# An antibody Fv against ribosomal silencing factor RsfS

## The starting design

The starting design was a 223-residue antibody Fv set against the strands and a helical stretch of RsfS, a ribosomal silencing factor from Alphaproteobacteria. All structures and binding effects were computed rather than measured, and may be mistaken.

Target sequence: MAVTSLDDDKARDIVTIDLAGKSSLADHLVIASGTSQRQVVAMADHLMEKLKAQGLKGLFAEGKEQGDWVVVDAFDVIIHLFRPEVRDFYNLEKMWNVELPESGASEENSEHIG

Starting Fv: VH: QVQLQESGPGLVKPSETLSLTCTVSGFNVLYYFKHWVRQAPGKGLEWLGVIDLPLNAYYNTPFTSRLTISVDTSKNQFSLKLSSVTAADTAVYYCARTSAELINHWGQGTLVTVSS VL: EIVLTQSPDFQSVTPKEKVTITCRASQSIGSNLHWYQQKPDQSPKLLIKHASTLLSGIPSRFSGSGSGTDFTLTINSLEAEDAATYYCQQLSWDSSTFGQGTKLEIK

Here is the predicted structure of the unmutated complex.
Amino acid sequence: MAVTSLDDDKARDIVTIDLAGKSSLADHLVIASGTSQRQVVAMADHLMEKLKAQGLKGLFAEGKEQGDWVVVDAFDVIIHLFRPEVRDFYNLEKMWNVELPESGASEENSEHIG
Amino acid sequence: QVQLQESGPGLVKPSETLSLTCTVSGFNVLYYFKHWVRQAPGKGLEWLGVIDLPLNAYYNTPFTSRLTISVDTSKNQFSLKLSSVTAADTAVYYCARTSAELINHWGQGTLVTVSS
Amino acid sequence: EIVLTQSPDFQSVTPKEKVTITCRASQSIGSNLHWYQQKPDQSPKLLIKHASTLLSGIPSRFSGSGSGTDFTLTINSLEAEDAATYYCQQLSWDSSTFGQGTKLEIK
């Protein structure tokens, strides 16, 4: 499983987003941080290796050349691996409305952007 | 191998809608920010808009009334529609996406001429 | 809206010389400024991200500097293949702006 692999590699701030009702592309989105470009690439490589061993074909990762933001496509789950400063810049959790507290949140404050 | 390819009519009549499709391969269209950029002949790059991962679209201000960017997830495509075109909309249109290198994946571009 | 103004618009340059291109933002954008090279009939190519970080595979004669509103792209010892149009870009998650471009030609 993707979360177990990332946890074994000491990924930080692992967030899983259930895409039900939000997107039909995958079941889950996983977002995690590595402390360095090398760790981000290593986490992606280890994850890809484990998924291939489970029989998944056609996997690939993108962004490994730089290690700032790597995307691993595992069909039912999409994994985004970031360095922390890059993660803060793109803020995918807020984009998918995960960082906002659901308790006490008002629907009136959920505006469209654009 | 990540690739983006623009497709659509190369000639559009004035006042009609310019419609282009970007077909992507090597990645899923929902993984990244998807951009449209154009370049009129002999002119500079002009950013048109972006559609984000949850599919919210944001447009450059001059285009907000005429531009629609959309995604067809089942075909792994995203699209541009620009309504009420004039000769000023003649340009090479690029689709592009954000990656770890920011916007470092571009289609080859397709020329669209607006002419009678 | 953020406006990026490049200078010069055009420069004719002798090989081996140093070239400096500036980009000025209408308001502070920190280091969120990126540089692209575009050769004729080609798609733009990203050279430098976040003002000063050179992308992998880009020759070390290219460098970038600046923050806030004033940014510079430098080409040390120009090569003939560097004849192109150069663009600065501001990019955020919901918007982007390009400068008007600087065309470099070889004398």

H: and L: mark the binder's heavy and light chains, and unprefixed residues belong to the target. Numbering is sequential along each chain and follows no antibody scheme.

In CDR-H1, H:Tyr31 lay against Val71 and Ile78 and hydrogen-bonded to Asp73, while H:Tyr32 and H:Phe33 met Trp69. In CDR-H2, H:Leu53 and H:Pro54 covered the helical Met95 and Trp96. Salt bridges joined H:Arg97 to Glu62 and L:Lys49 to Asp68.

## Design 1: H:Pro54 to Gln

For the binder in complex with RsfS, H:Pro54 to Gln was predicted to be a strongly affinity-enhancing change. Proline had rested on Met95 and Trp96, whereas glutamine reached Ile17 on a strand. The pose shifted, bringing H:Leu30 onto Ile78 and H:Phe33 onto Leu92, and moving H:Leu53 from Leu92 to His80. A longer side chain and a freer backbone may have let the loop settle more fully. This became the running best.

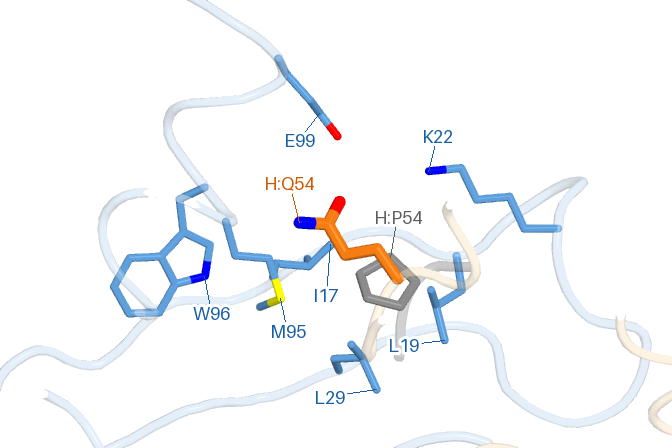
H:Pro54 (old, gray) to Gln (new, orange) is shown near target residues Ile17, Met95 and Trp96 (blue), with the old binder laid onto the new pose. These views use one predicted model apiece and draw its polar contacts as dashes; some don't hold up in repeat predictions, and the text doesn't count them.

## Design 2: H:Tyr31 to Trp and H:Leu102 to Phe

For binding to the target, H:Tyr31 to Trp with H:Leu102 to Phe was computed to be highly detrimental. Tryptophan still met Val71 and Ile78 but gave up Phe60 and the hydrogen bond to Asp73. H:Leu102 had touched Phe89, while its replacement found no steady partner. The pose shifted, rearranging hydrogen bonds and parting H:Gln54 from Ile17. Either larger side chain may have fitted poorly, and neither was kept.

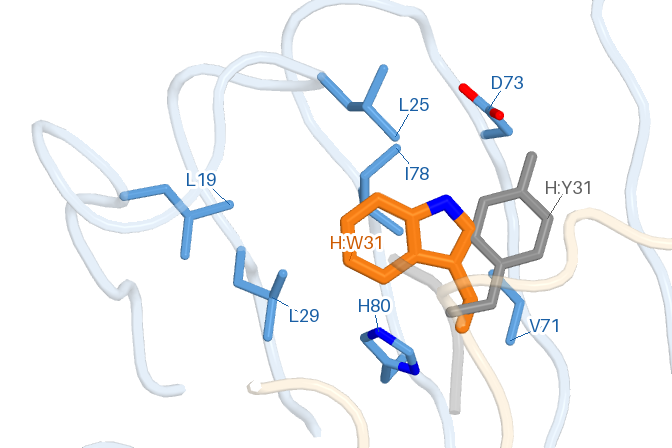
H:Tyr31 to Trp is shown with Val71, Asp73 and Ile78.

## Design 3: H:Tyr31 to Glu and H:Asp52 to Glu

Owing to H:Tyr31 to Glu and H:Asp52 to Glu, the modelled complex weakened greatly, and both were discarded. The tyrosine had covered Phe60, Val71 and Ile78, and the aspartate had touched Met95. No reliable pose emerged, but a carboxylate would plausibly be unwelcome on a nonpolar patch beside the acidic Asp73.

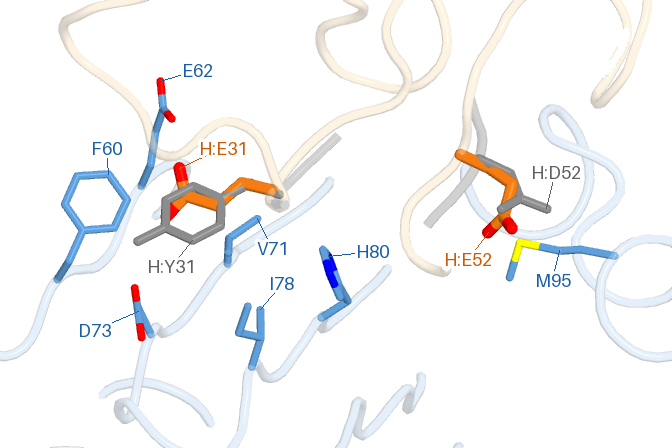
H:Tyr31 to Glu and H:Asp52 to Glu are laid onto the earlier pose near Val71, Asp73 and Met95.

## Design 4: H:Tyr32 to Phe and L:Leu91 to Lys

With H:Tyr32 to Phe and L:Leu91 to Lys, the interface was predicted to bind far worse. The first edit removed the hydroxyl from a residue hydrogen-bonded to Glu62, and the second put a charge where leucine had met Phe89. Burying lysine there could be costly, although the variant's placement was too uncertain to show this. The running best stood.

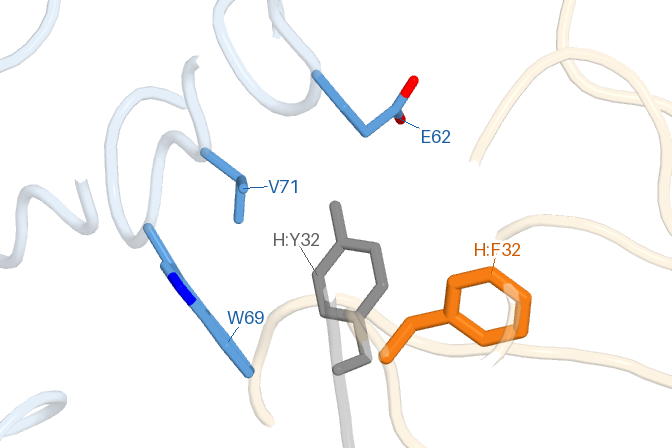
H:Tyr32 to Phe appears beside Glu62, Trp69 and Val71.

## Design 5: H:Ser99 to Asp and L:Leu91 to Tyr

The variant with H:Ser99 to Asp and L:Leu91 to Tyr was expected to bind more strongly. H:Asp99 preserved serine's backbone hydrogen bond to Tyr90. L:Tyr91 spanned Phe89 and Tyr90, where leucine had reached only Phe89. Elsewhere, H:Leu102 gained contact with Tyr90 as H:Phe33 lost it, and H:Glu101 no longer sat near the like-charged Asp68. Broader aromatic packing and less repulsion may both have helped, though neither edit was tested alone. Both entered the running best.

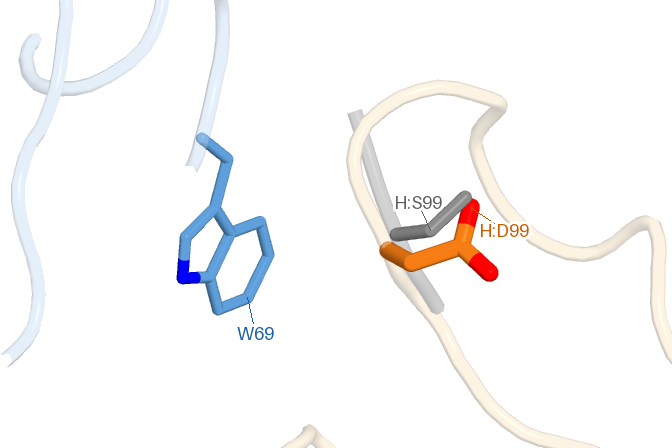
H:Ser99 to Asp is shown near Trp69.

## Design 6: H:Asn56 to Trp and H:Glu101 to Leu

Together, H:Asn56 to Trp and H:Glu101 to Leu were predicted to be sharply affinity-reducing, and were dropped. The original residues had hydrogen-bonded to Lys22 and Gln66, respectively. Hydrophobic replacements probably suited these polar partners poorly, but there was no dependable pose to inspect.

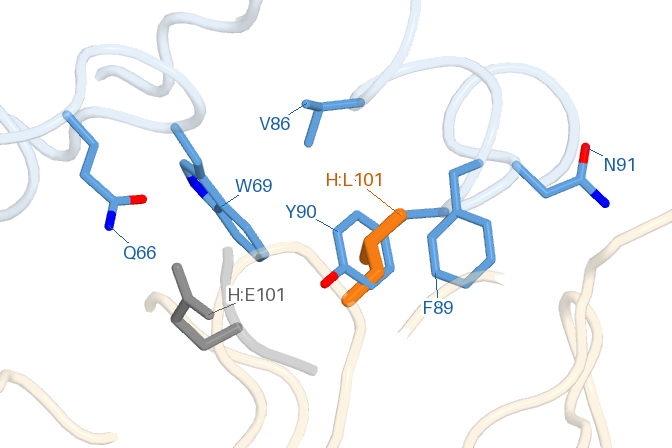
H:Glu101 to Leu is laid onto the earlier pose near Gln66, Trp69 and Tyr90.

## Design 7: H:Asp52 to Ser and H:Asn56 to Gln

For predicted binding, H:Asp52 to Ser with H:Asn56 to Gln was very harmful. One edit shortened a side chain touching Met95, and the other lengthened the partner of Lys22. Hydrogen bonds are sensitive to reach, so even one extra methylene might matter. The new contacts could not be established, and neither edit was retained.

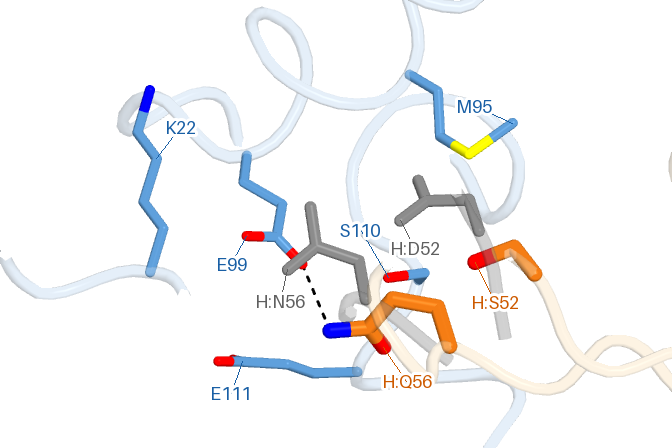
H:Asn56 to Gln and H:Asp52 to Ser appear with Lys22 and Met95.

## Design 8: H:Leu30 to Ile and L:Asn32 to Asp

With H:Leu30 to Ile and L:Asn32 to Asp, the computed complex became much weaker and lacked a trustworthy pose. H:Leu30 had only grazed Ser23, Leu25, Ala26 and His80, while L:Asn32 had lain against Phe89. A charge beside that ring may have been unfavorable, but these contacts hardly explain so large a loss. Both edits were set aside.

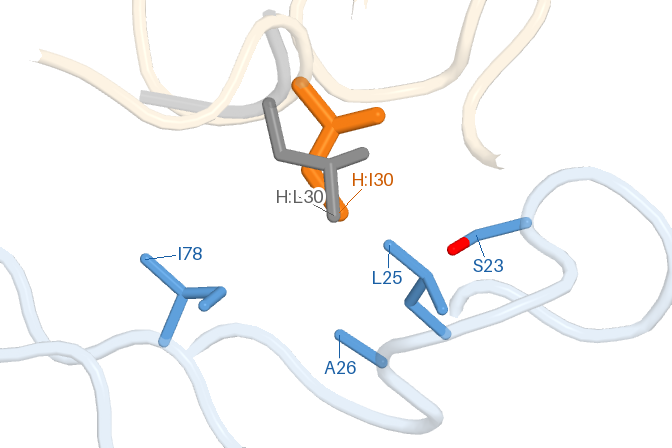
H:Leu30 to Ile is laid onto the earlier pose beside Ser23, Leu25, Ala26 and Ile78.

## Design 9: H:Asn56 to Gln and L:Tyr91 to Asp

For the variant with H:Asn56 to Gln and L:Tyr91 to Asp, the modelled interface bound far worse. It could not be placed reliably. Aspartate offered a small, charged group where a ring had covered Phe89 and Tyr90, and glutamine may have disturbed the bond to Lys22. Design 5 remained the running best.

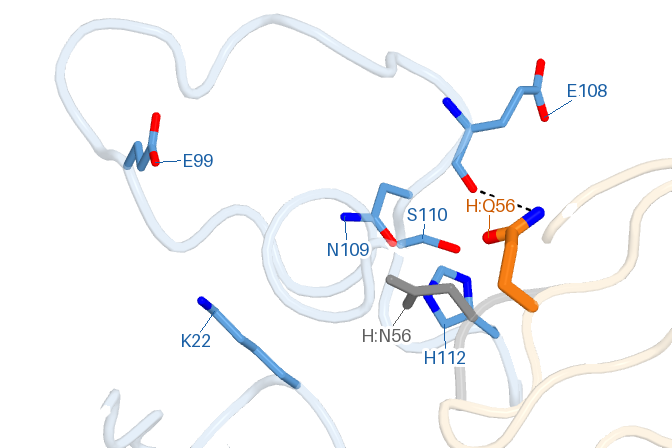
H:Asn56 to Gln is shown with Lys22, Glu99 and Ser110.

## Design 10: L:Leu55 to Gln

The L:Leu55 to Gln variant was expected to bind about as strongly as the running best. Neither side chain at this CDR-L2 position made lasting contact with RsfS, which probably explains why polarity mattered little. The edit was not carried forward.

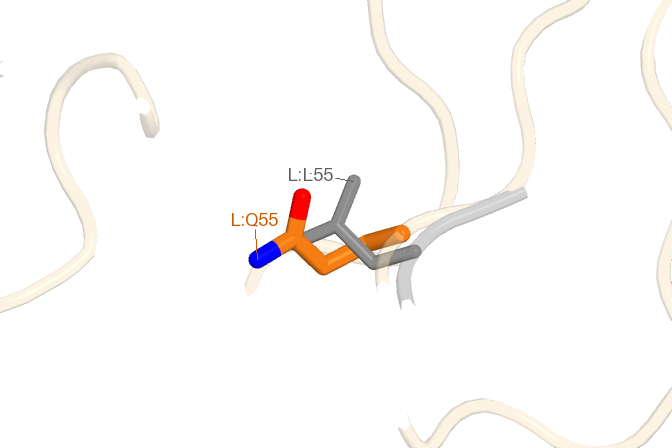
L:Leu55 to Gln is shown with no target residue close enough to draw.

## Design 11: H:Gln54 to Pro

The reversion of H:Gln54 to Pro was computed to be a strongly affinity-reducing change. In the running best, glutamine touched Ile17 and Met95, and hydrogen-bonded to the Met95 backbone and, through its own backbone, to Lys22. Proline returned to Met95 and Trp96 with neither bond. The pose shifted, and H:Leu53 lost His80 and Met95. Contacts gained elsewhere apparently could not compensate, suggesting that this position governed how the loop sat. Glutamine stayed.

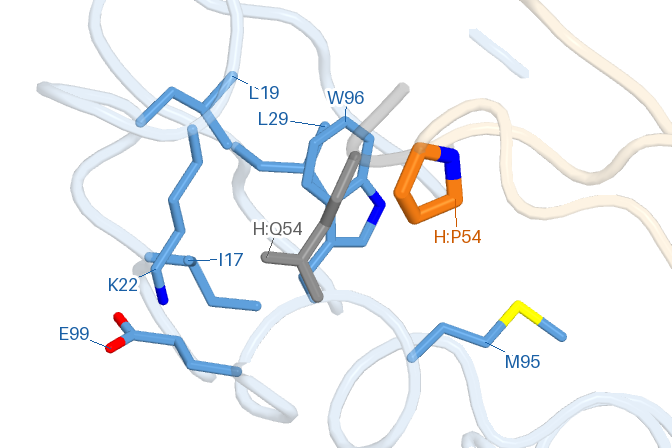
H:Gln54 to Pro appears among Ile17, Lys22, Met95 and Trp96.

## Design 12: H:Tyr31 to Gly and H:Asp99 to Tyr

For binding to RsfS, H:Tyr31 to Gly with H:Asp99 to Tyr was predicted to be severely detrimental. Glycine removed the side chain that had engaged Phe60, Val71, Asp73 and Ile78, presumably leaving a gap. H:Tyr99 added bulk where the bond to Tyr90 had used only the backbone. No clear pose was obtained, and both edits were rejected.

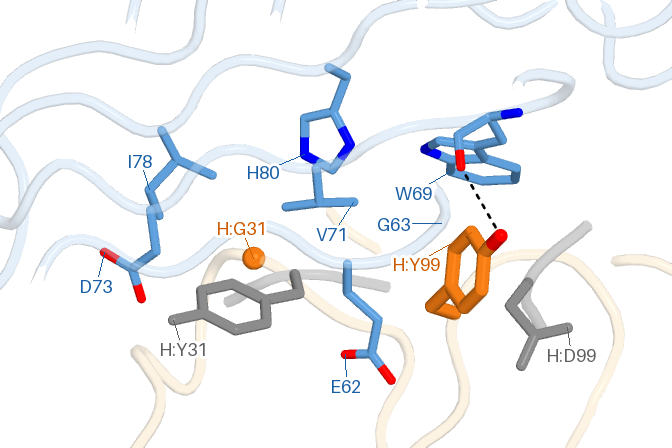
H:Tyr31 to Gly and H:Asp99 to Tyr are shown with Trp69, Val71, Asp73 and Ile78.

## Design 13: H:Gln54 to Pro and H:Asp99 to Asn

Owing to H:Gln54 to Pro and H:Asp99 to Asn, the predicted complex weakened greatly. Asparagine kept the backbone bond to Tyr90, whereas proline again forfeited Ile17 and both of glutamine's hydrogen bonds. In the shifted pose, H:Tyr31 left Ile78 and H:Glu101 approached Asp68. Given design 11, proline was probably the main cause. Neither edit was adopted.

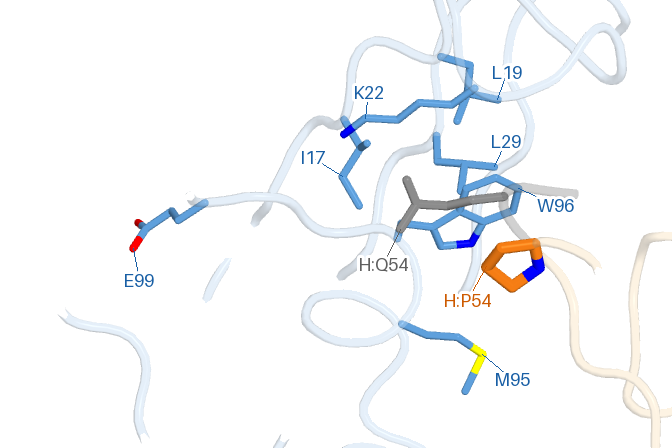
H:Gln54 to Pro is shown near Ile17, Lys22, Met95 and Trp96.

## Design 14: H:Asn28 to Ser and H:Glu101 to Ser

With H:Asn28 to Ser and H:Glu101 to Ser, the interface was computed to bind better. H:Asn28 had brushed Leu25, and its replacement brushed Asp73. H:Ser101 gave up glutamate's hydrogen bond to Gln66 and only skimmed Tyr90. Packing was gained nearby, with H:Leu30 on Ile78, H:Phe33 on Tyr90 and H:Ala100 on Asp68, although H:Tyr32 lost its hydrogen bond to Glu62. Smaller side chains and less negative charge may have allowed a closer approach. The pair joined the running best.

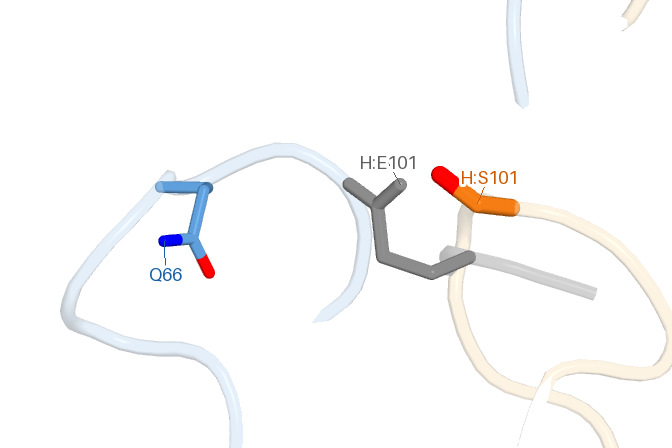
H:Glu101 to Ser appears beside Gln66.

## Design 15: H:Leu53 to Pro and H:Tyr59 to Trp

The variant with H:Leu53 to Pro and H:Tyr59 to Trp was expected to bind much less strongly, and was not kept. H:Leu53 had nestled among Trp69, His80 and Met95, while H:Tyr59 had no consistent target partner. The new pose was uncertain, but proline may have underfilled that site or distorted the loop.

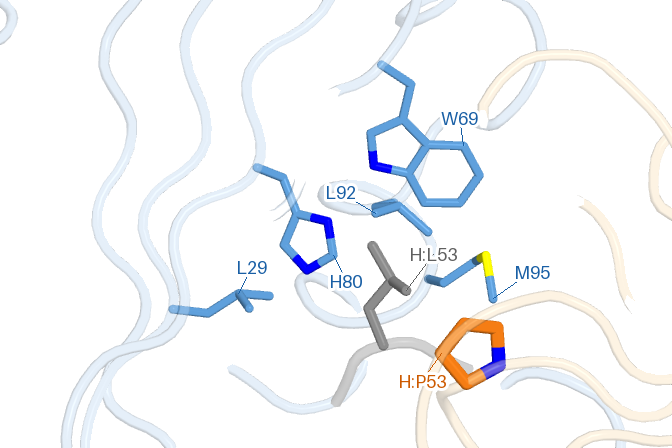
H:Leu53 to Pro is shown among Trp69, His80 and Met95.

## Design 16: H:Phe33 to Trp and H:Leu53 to Phe

In the modelled complex, H:Phe33 to Trp with H:Leu53 to Phe greatly reduced affinity. H:Phe33 had contacted Tyr90 and Leu92 and shared Trp69 and Met95 with H:Leu53. Enlarging both neighbors plausibly overcrowded this region, though no convincing pose was available to confirm it. The running best was unchanged.

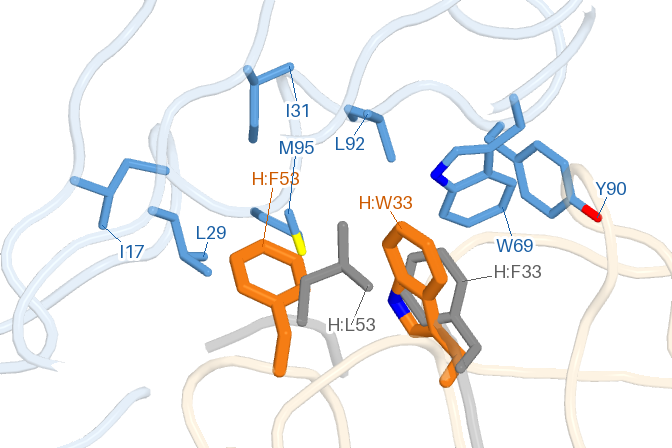
H:Leu53 to Phe and H:Phe33 to Trp are laid onto the earlier pose near Trp69, Tyr90, Leu92 and Met95.

## The final design

Design 14 was the overall best, with predicted binding far better than that of the start. It carried H:Asn28 to Ser, H:Pro54 to Gln, H:Ser99 to Asp, H:Glu101 to Ser and L:Leu91 to Tyr.

Final Fv: VH: QVQLQESGPGLVKPSETLSLTCTVSGFSVLYYFKHWVRQAPGKGLEWLGVIDLQLNAYYNTPFTSRLTISVDTSKNQFSLKLSSVTAADTAVYYCARTDASLINHWGQGTLVTVSS VL: EIVLTQSPDFQSVTPKEKVTITCRASQSIGSNLHWYQQKPDQSPKLLIKHASTLLSGIPSRFSGSGSGTDFTLTINSLEAEDAATYYCQQYSWDSSTFGQGTKLEIK

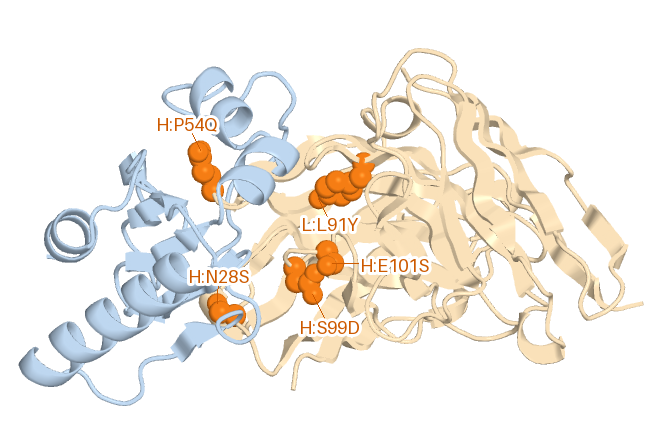
The final complex is shown with the target pale blue, the binder pale orange and the side chains that differ from the start as orange spheres.

## What RsfS wants from a binder

The predictions favored a closely fitted, largely aromatic core. H:Tyr31 supplied a ring for the nonpolar strand surface and a hydroxyl for Asp73, while H:Tyr32, H:Phe33 and H:Leu53 gathered around Trp69. On the helix, L:Tyr91 and H:Leu102 covered Phe89 and Tyr90, and the unedited L:Trp93 lay across Tyr90, Lys94 and Met95.

Around this core, they favored polar residues of suitable reach. The clearest preference, isolated in both directions, was for H:Gln54 over proline. H:Asn56 bonded to Lys22, and untested salt bridges linked H:Arg97 to Glu62 and L:Asp94 to Lys94. The small H:Ser28 and H:Ser101 were supported only as a pair, as were H:Asp99 and L:Tyr91.

The predictions argued most firmly against H:Pro54. On the less direct evidence of paired edits, they also discouraged replacing H:Tyr31 or H:Asn56, enlarging H:Phe33 and H:Leu53 together, and placing charges against Phe89.